The target is the protein component of ribonuclease P from Enterococcaceae, with the sequence MKKAYRIKKEKEFQQIIENKQSFANRNFIVYVYESPENTHFRVGLSVGKKVGNAVTRNYVKRLIRTSLYDMKGMIQPNYNIVLIARPQVINLSLEEVKKNIVHVFKLANLMK

The starting design is a 66-residue minibinder, with the sequence QIEVDIDNGRYLGAIILIDDETDKILAEYPLYSVKNAEEVIKKAEEFAKKYGVSPDEIEVFLIKLD

Modelled complex:
Amino acid sequence: MKKAYRIKKEKEFQQIIENKQSFANRNFIVYVYESPENTHFRVGLSVGKKVGNAVTRNYVKRLIRTSLYDMKGMIQPNYNIVLIARPQVINLSLEEVKKNIVHVFKLANLMK
Amino acid sequence: QIEVDIDNGRYLGAIILIDDETDKILAEYPLYSVKNAEEVIKKAEEFAKKYGVSPDEIEVFLIKLD
Repeated sequence: MKKAYRIKKEKEFQQIIENKQSFANRNFIVYVYESPENTHFRVGLSVGKKVGNAVTRNYVKRLIRTSLYDMKGMIQPNYNIVLIARPQVINLSLEEVKKNIVHVFKLANLMK
Repeated sequence: QIEVDIDNGRYLGAIILIDDETDKILAEYPLYSVKNAEEVIKKAEEFAKKYGVSPDEIEVFLIKLD
């Protein structure tokens, strides 16, 4: 994912989380925040300690970023998103990660 | 057991109660500018007590701030 797609600022994360528009499936939690000015979606990732050690967490982050890159054209542009990996994500292949992101994004009305 | 991974820096995130059977989010408590694991654990334990659940039923996520 390009740097422009990343959420970096503390206040941006805070706005998204405090908005409490959140959805989950077995593998992911997603928070959404409408941002009408966006030309493309923006996303912040969280992969916690229960997923595994630092090597494992970085690997999971890479799978998620690859998945989001592959589907970027299918994601609604007017949203800022926080995407959180639940511990069970460690058991997933790349294809399963993609499918589960699509699923939770559909619950959150993030897919075109 | 509530486990959090806080090293150097400030974090934000949330404490979340999710229904094990439906994966529906039942309650959430935002965390702002937290610096140590003990603070987060204490808040998560209070949250679990408020909702009458075991601390093991609580999910915590954190994002490191710059």

The site on the target has a hydrophobic floor, formed by Phe13 and Ile17 from a helix and Ile29, Tyr31 and Ile84 from neighbouring strands. Around it lie polar Glu10, Gln14, Ser22 and Ser46 and basic Lys20, Arg26, Lys49, Lys50 and Arg86. The binder covers this surface with three strands and their adjoining loops. Every structure and outcome here is computed, with no measured affinity behind it. Each step mutates the baseline, the best design up to that point, and is compared with it.

The first step, Phe61Tyr, adds a hydroxyl to a ring in the binder's third strand that rests on target Ile17, Tyr31 and Ile84. It is expected to weaken binding. The tyrosine keeps target Ile84 but trades the others for Ile29 and Arg86, perhaps because its polar tip is poorly accommodated on the hydrophobic floor.

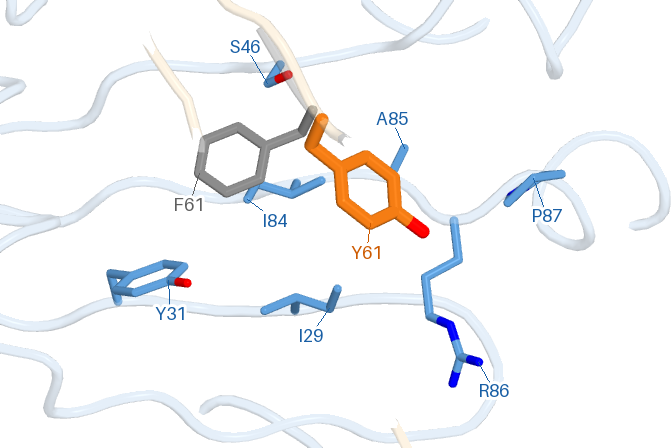
Phe61Tyr near target Ile29, Tyr31, Ile84 and Arg86, with the old side chain in gray, the new one in orange and target residues in blue. The close-ups each come from a single predicted structure, whose polar contacts are dashed; only those that persist from model to model count as bonds in the text.

Tyr32Phe removes the hydroxyl from a binder loop residue that lies against target Gln14. With it in place, the binder is predicted to fall far below the baseline. Phe32 finds no lasting contact, and binder Leu31 meets target Gln14 instead. The hydroxyl may suit this polar edge, although no hydrogen bond from it is seen.

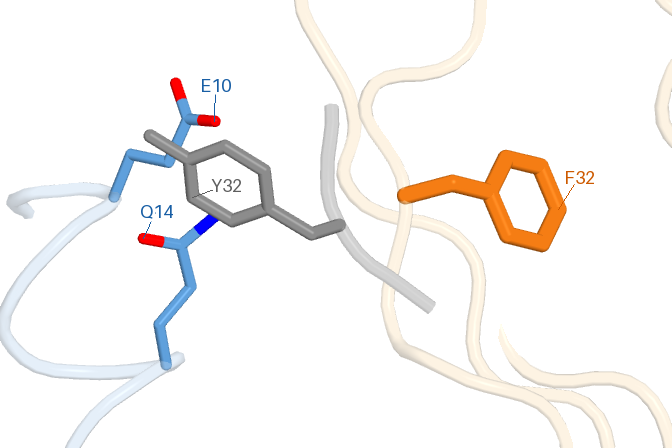
Tyr32Phe with target Glu10 and Gln14.

Asp5Glu and Glu28Gln come together. Binder Asp5 touches target Lys49 and pairs with Arg57, while Glu28, in the second strand, packs against target Lys20 and Tyr31 and hydrogen-bonds to Ser22 and Tyr31. When both are made, predicted binding goes up, and the pair enters the baseline. Glu5 moves its salt bridge to target Lys49. Gln28 keeps the hydrogen bonds and adds one to the backbone of target Lys20, plausibly because an amide can donate where a carboxylate cannot. Either mutation could account for the gain.

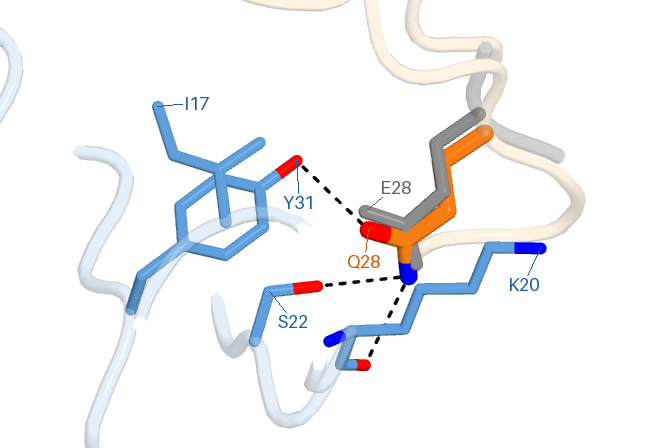
Glu28Gln with target Lys20, Ser22 and Tyr31.

Ile18Phe enlarges a first-strand residue touching target Ile29 and Arg86, and Glu59Asp shortens a third-strand residue that forms a salt bridge with that arginine. Together they are expected to weaken binding. Phe18 adds target Ala24 to its contacts, but Asp59 loses the bridge and only grazes target Lys50. The backbone hydrogen bond from binder Leu62 to target Ser46 also disappears. The acid may be too short, or the ring may unsettle the fit.

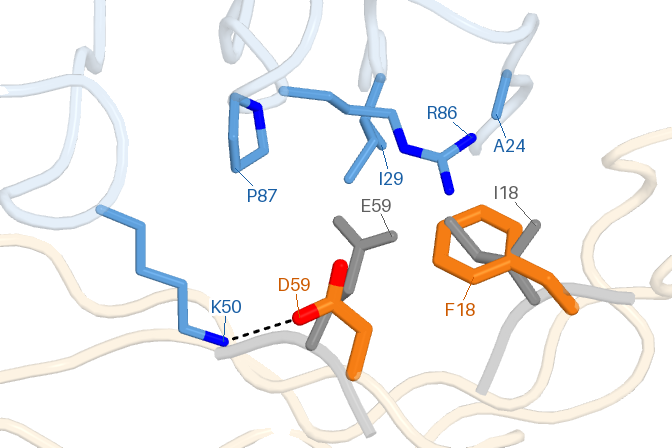
Ile18Phe and Glu59Asp with target Ala24, Ile29, Lys50 and Arg86.

Arg10Gln, Pro30Leu and Glu59Tyr replace binder residues that respectively pair with target Glu10, rest on Lys20 and pair with Arg86. With these in place, the modelled binder falls well short of the baseline. Leu30 adds target Ile17 and Glu18, and Tyr59 packs on target Ile29, Ile84 and Arg86 and hydrogen-bonds to the Ala85 backbone. Gln10 has no stable partner. The extra packing apparently fails to repay the lost salt bridges, though losing the proline may also matter.

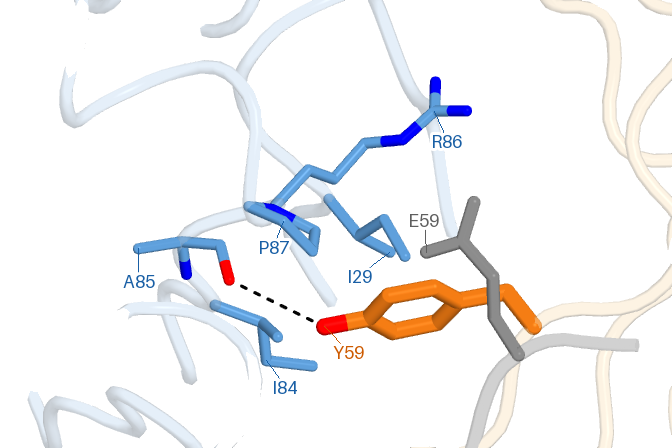
Glu59Tyr with target Ile29, Ile84, Ala85 and Arg86.

Leu12Lys puts a charge on a binder loop residue that lies against target Phe13 and Gln14. Predicted binding drops sharply, and the variant cannot be placed reliably on the target. A likely reason is that leucine covers an exposed aromatic ring, where a charged group would be costly to bury.

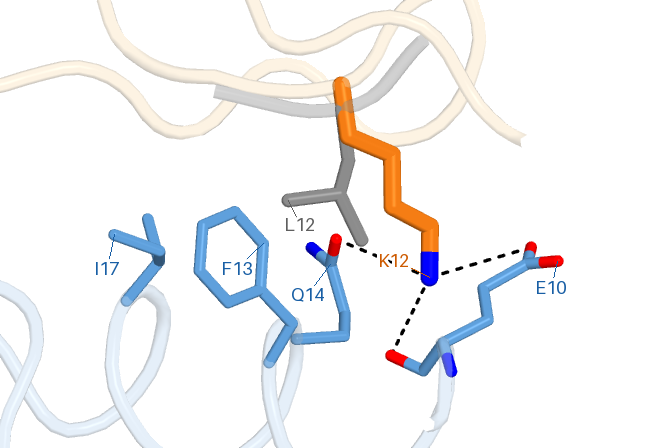
Leu12Lys with target Glu10, Phe13, Gln14 and Ile17.

The next step combines Ile25Val, in a loop spanning target Ser22, Phe23 and Ala24, with the reversal Gln28Glu beside target Lys20 and Ile63Trp over target Phe13. The set is expected to weaken binding greatly. Val25 retains only target Ser22, and Glu28 loses the hydrogen bonds to Ser22 and the Lys20 backbone. Trp63 spreads over target Phe13, Leu45, Ser46, Val82 and Ile84, but binder Phe61 leaves target Ile17 and Tyr31. The large ring may gain its contacts at a neighbour's expense.

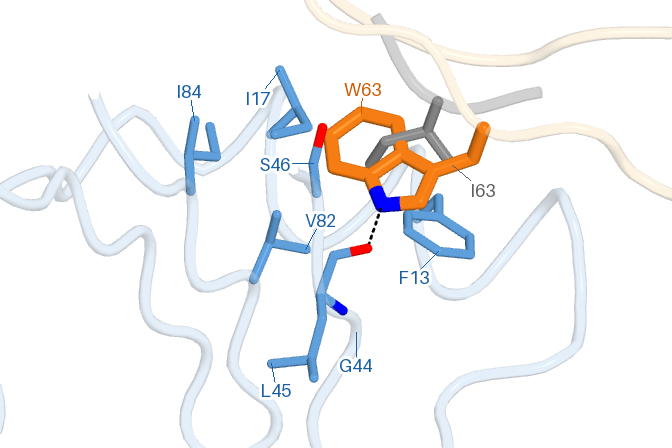
Ile63Trp with target Phe13, Leu45, Ser46, Val82 and Ile84.

Ala14Leu enlarges a first-strand residue that just reaches target Ile17 and Tyr31, while Pro30Ile replaces the proline on target Lys20. With both in place, the binder is predicted to underperform the baseline badly. Leu14 now packs on target Ile17 and Tyr31, and Ile30 on Ile17 and Glu18. Binder Phe61 again loses target Ile17 and Tyr31, which suggests that added bulk crowds it out.

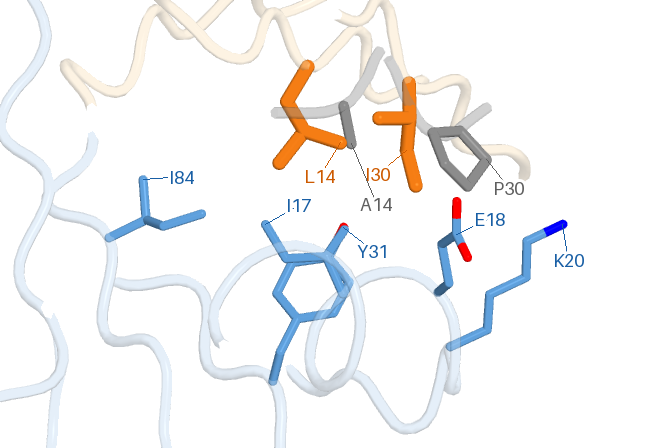
Pro30Ile and Ala14Leu with target Ile17, Glu18, Lys20 and Tyr31.

Ile16Met and Phe61Met alter the binder's cover over the hydrophobic floor, where Ile16 touches target Ile29 and Tyr31. They come with Asp23Arg, at a loop residue paired with target Arg86. Computed binding goes down steeply, and no dependable pose emerges. Flexible methionines may fit the floor less well, and arginine may be repelled by target Arg26 and Arg86, but these effects cannot be separated.

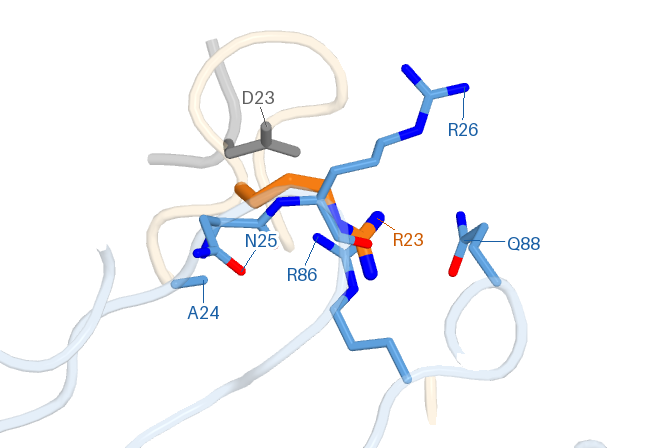
Asp23Arg, overlaid on the earlier design's pose, with target Asn25, Arg26 and Arg86.

Glu5Tyr, Gly13Gln and Leu65Ile change binder loop residues that respectively pair with target Lys49, brush Ile17 and rest on Glu10. They are expected to weaken binding severely. The binder's position becomes uncertain, so contacts offer no explanation. Removing the acid or adding a side chain at a glycine are both plausible causes.

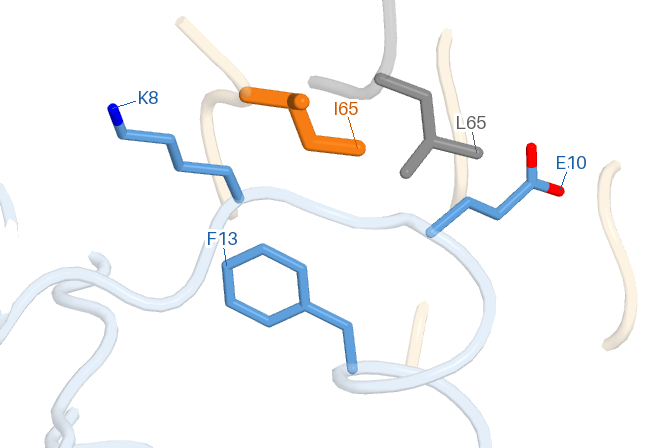
Leu65Ile, overlaid on the earlier design's pose, with target Lys8, Glu10 and Phe13.

Gln28Tyr, Phe61Thr and Ile63Lys replace the amide bonded to target Lys20, Ser22 and Tyr31, the ring on the hydrophobic floor, and the isoleucine on target Phe13. With these in place, the binder is predicted to fare far worse than the baseline. It has no convincing pose, perhaps because the set sacrifices both polar anchoring and hydrophobic cover.

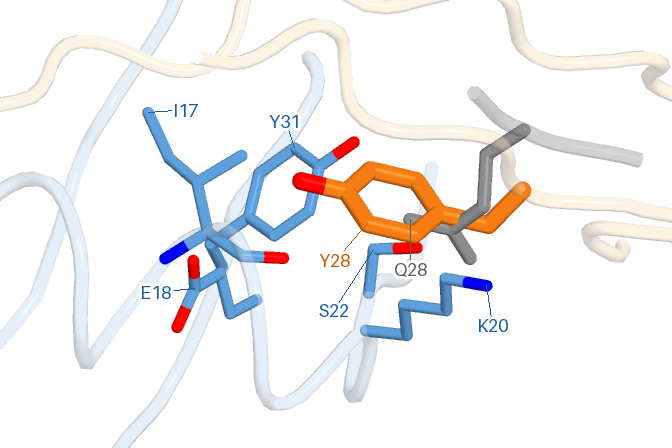
Gln28Tyr, overlaid on the earlier design's pose, with target Lys20, Ser22 and Tyr31.

Asp23Tyr replaces a binder acid that touches target Asn25, hydrogen-bonds to the Arg26 backbone and pairs with Arg86. Predicted binding goes up, and the mutation joins the baseline. Tyr23 gives up the polar bonds and packs against target Asn25 and Arg26, while binder Glu3 reaches target Lys50 and Ile18 reaches Ala24. An aromatic face can lie well along an arginine, which may be worth more here than an exposed salt bridge.

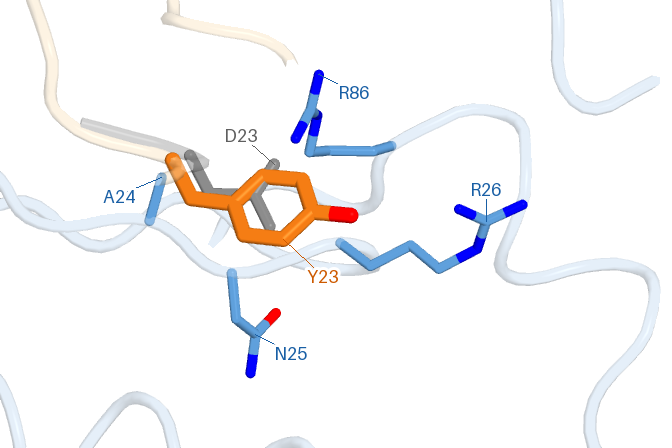
Asp23Tyr with target Asn25, Arg26 and Arg86.

Leu12Val shortens the residue on target Phe13 and Gln14. It is joined by Tyr32Phe, also beside Gln14, and Asn36Ser, in a loop with no regular target contact. The combination is expected to weaken binding greatly. The binder shifts, Val12 touches only target Glu10, and Phe32 disengages. Tyr32Phe was damaging by itself, so the cost of the valine is unclear.

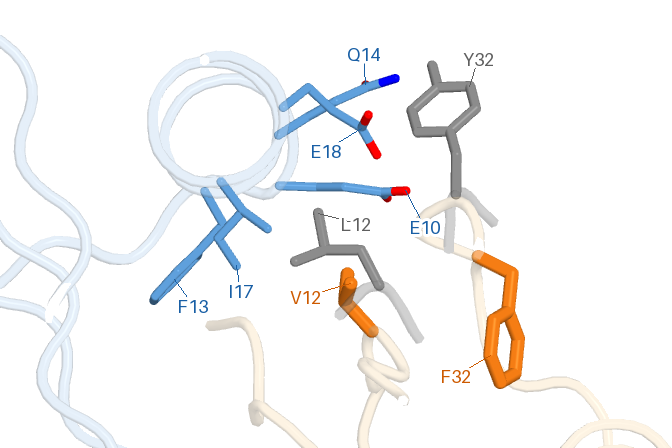
Leu12Val and Tyr32Phe with target Glu10, Phe13 and Gln14.

Gln28Lys, Phe61Trp and Leu65Met alter the binder's contacts with target Lys20, the hydrophobic floor and Glu10, respectively. With them in place, the modelled binder ranks far below the baseline. No reliable pose is found. Lysine would bring like charges together and tryptophan may be too large, but neither is tested alone.

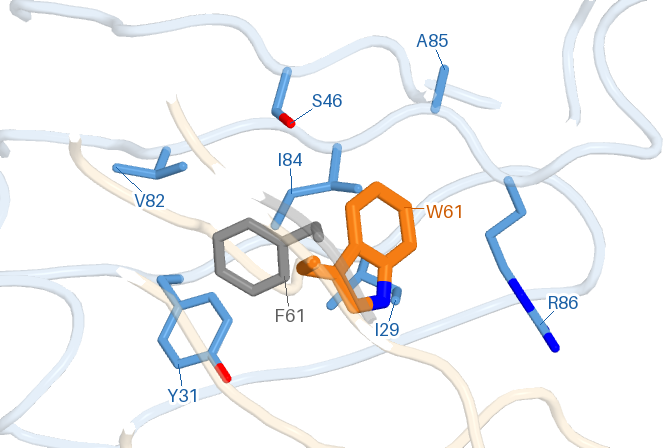
Phe61Trp, overlaid on the earlier design's pose, with target Ile29, Tyr31 and Ile84.

Tyr32Phe, beside target Gln14, is now made alone on the baseline carrying Tyr23. Predicted binding falls sharply. Phe32 again loses touch with the target, and the binder shifts, parting Ile16 from target Tyr31 and Glu5 from Lys49. The hydroxyl seems to help set the orientation of the whole binder.

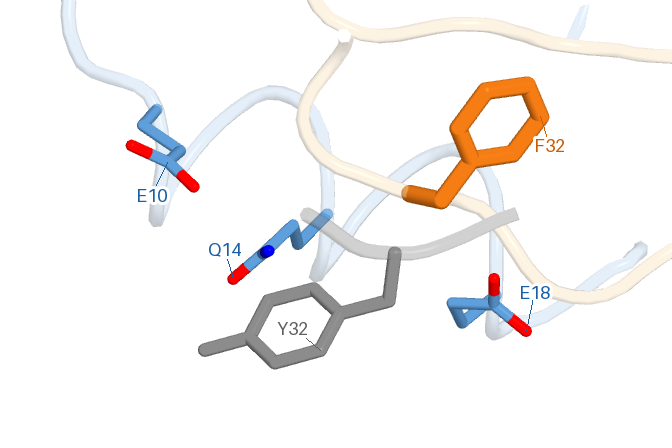
Tyr32Phe with target Glu10, Gln14 and Glu18.

Glu3Asn removes a charge from a binder loop residue touching target Lys50. It is expected to leave binding about as it is, and is not retained. Asn3 makes no steady contact, while binder Glu5 forms a salt bridge with target Lys49. The Lys50 contact thus appears dispensable.

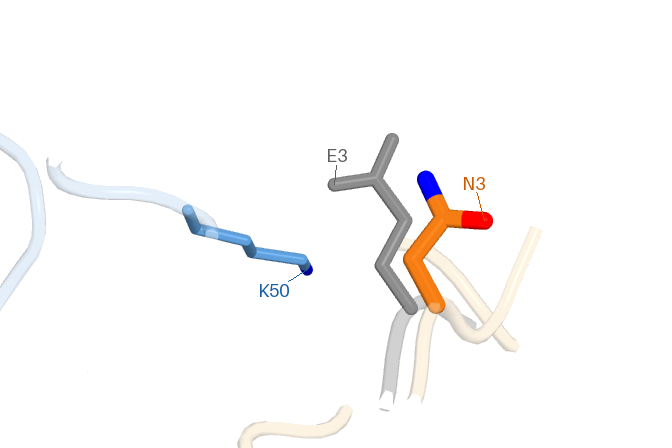
Glu3Asn with target Lys50.

Tyr51Asn changes a residue in the binder's helix that has no lasting contact with the target. With it in place, the binder is predicted to roughly match the baseline, which stays unchanged. Asn51 is likewise out of contact, probably too distant to matter.

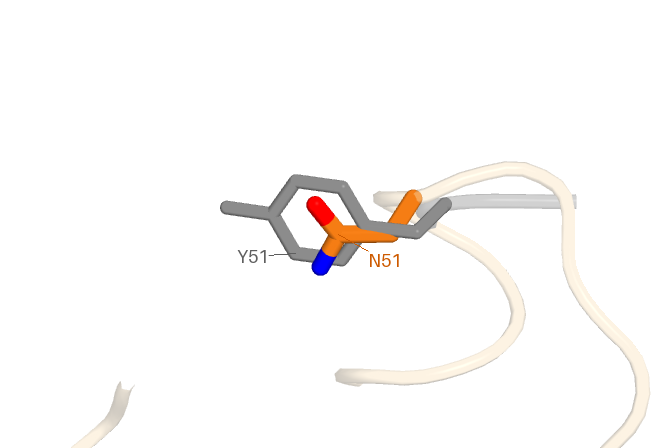
Tyr51Asn, with no target residue close enough to be drawn.

Glu3Asn, by target Lys50, is next combined with Ile6Met and Asn8Lys, at binder loop positions that make no steady target contact. Computed binding goes up, and all three enter the baseline. Asn3 and Met6 merely graze target Lys50 and Lys49, and Lys8 stays clear. However, binder Asp7 gains a salt bridge with target Lys49, Glu59 packs against Arg86, and Ile63 reaches Ser46. Since Glu3Asn alone was neutral, the other mutations probably contribute, perhaps by reshaping the loop.

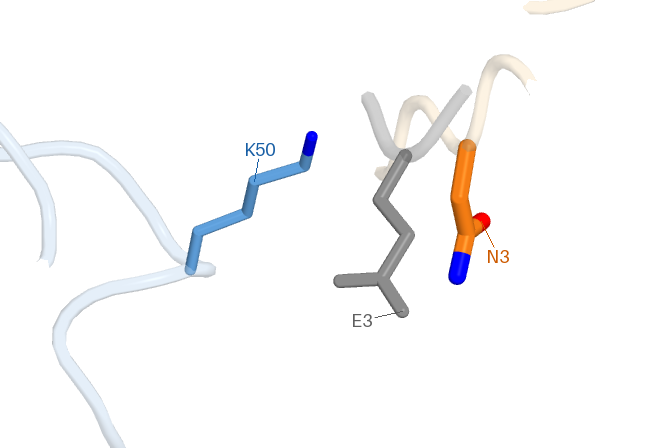
Glu3Asn with target Lys50.

Tyr32Phe, at a residue now touching target Gln14 and Glu18, is combined with Asn36Ser and the helix mutation Lys42Arg, both away from the interface. The set is expected to weaken binding greatly. None of the new side chains holds a contact, and the binder shifts, breaking the bridge from Asp7 to target Lys49. Given its behaviour alone, Tyr32Phe is the likeliest cause.

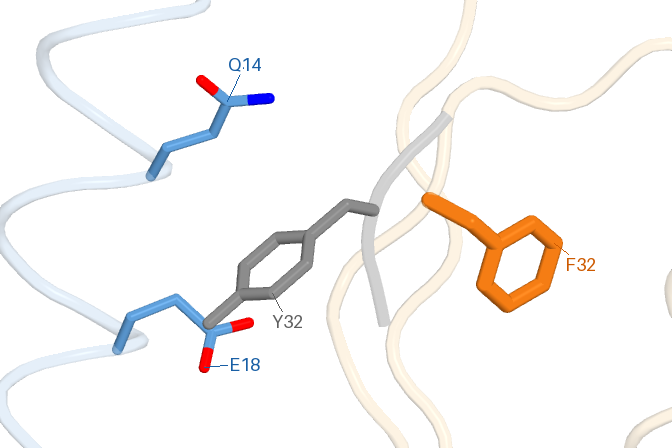
Tyr32Phe with target Gln14 and Glu18.

The best design overall carries Glu3Asn, Asp5Glu, Ile6Met, Asn8Lys, Asp23Tyr and Glu28Gln. It is predicted to bind far better than the starting design, with a confidently modelled interface, and its sequence is QINVEMDKGRYLGAIILIDDETYKILAQYPLYSVKNAEEVIKKAEEFAKKYGVSPDEIEVFLIKLD

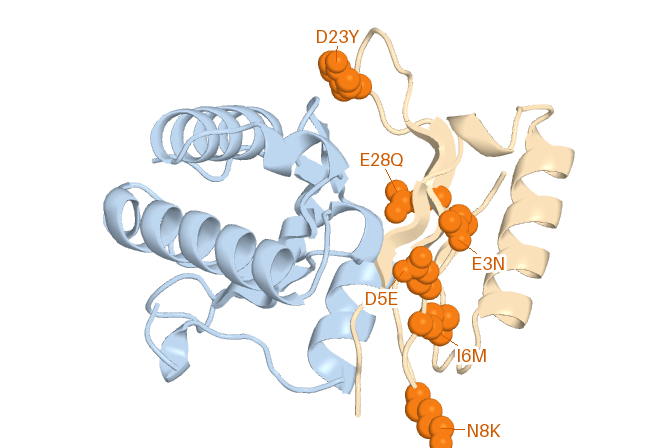
The final complex, with the target in pale blue, the binder in pale orange and side chains that differ from the start as orange spheres.

Against this target, the predictions favor a closely fitted hydrophobic centre. Binder Phe61 covers target Ile17, Tyr31 and Ile84, Ile16 and Ile18 meet target Ile29, and Leu12 and Ile63 cover target Phe13. At the rim they favor tyrosine at binder position 32, beside target Gln14 and Glu18, and at position 23, along target Asn25 and Arg26. Support is less direct for Gln28 bonding to target Lys20, Ser22 and Tyr31, for Ile25 and Pro30, and for the salt bridges from binder Asp7, Arg10 and Glu59 to target Lys49, Glu10 and Arg86.

The clearest things to avoid are removing the hydroxyl at binder position 32, adding one at 61, and placing lysine at 12. Extra bulk at 14, 30 or 63 is also suspect, although tested only in combinations: new contacts repeatedly accompany weaker predicted binding when existing ones are displaced.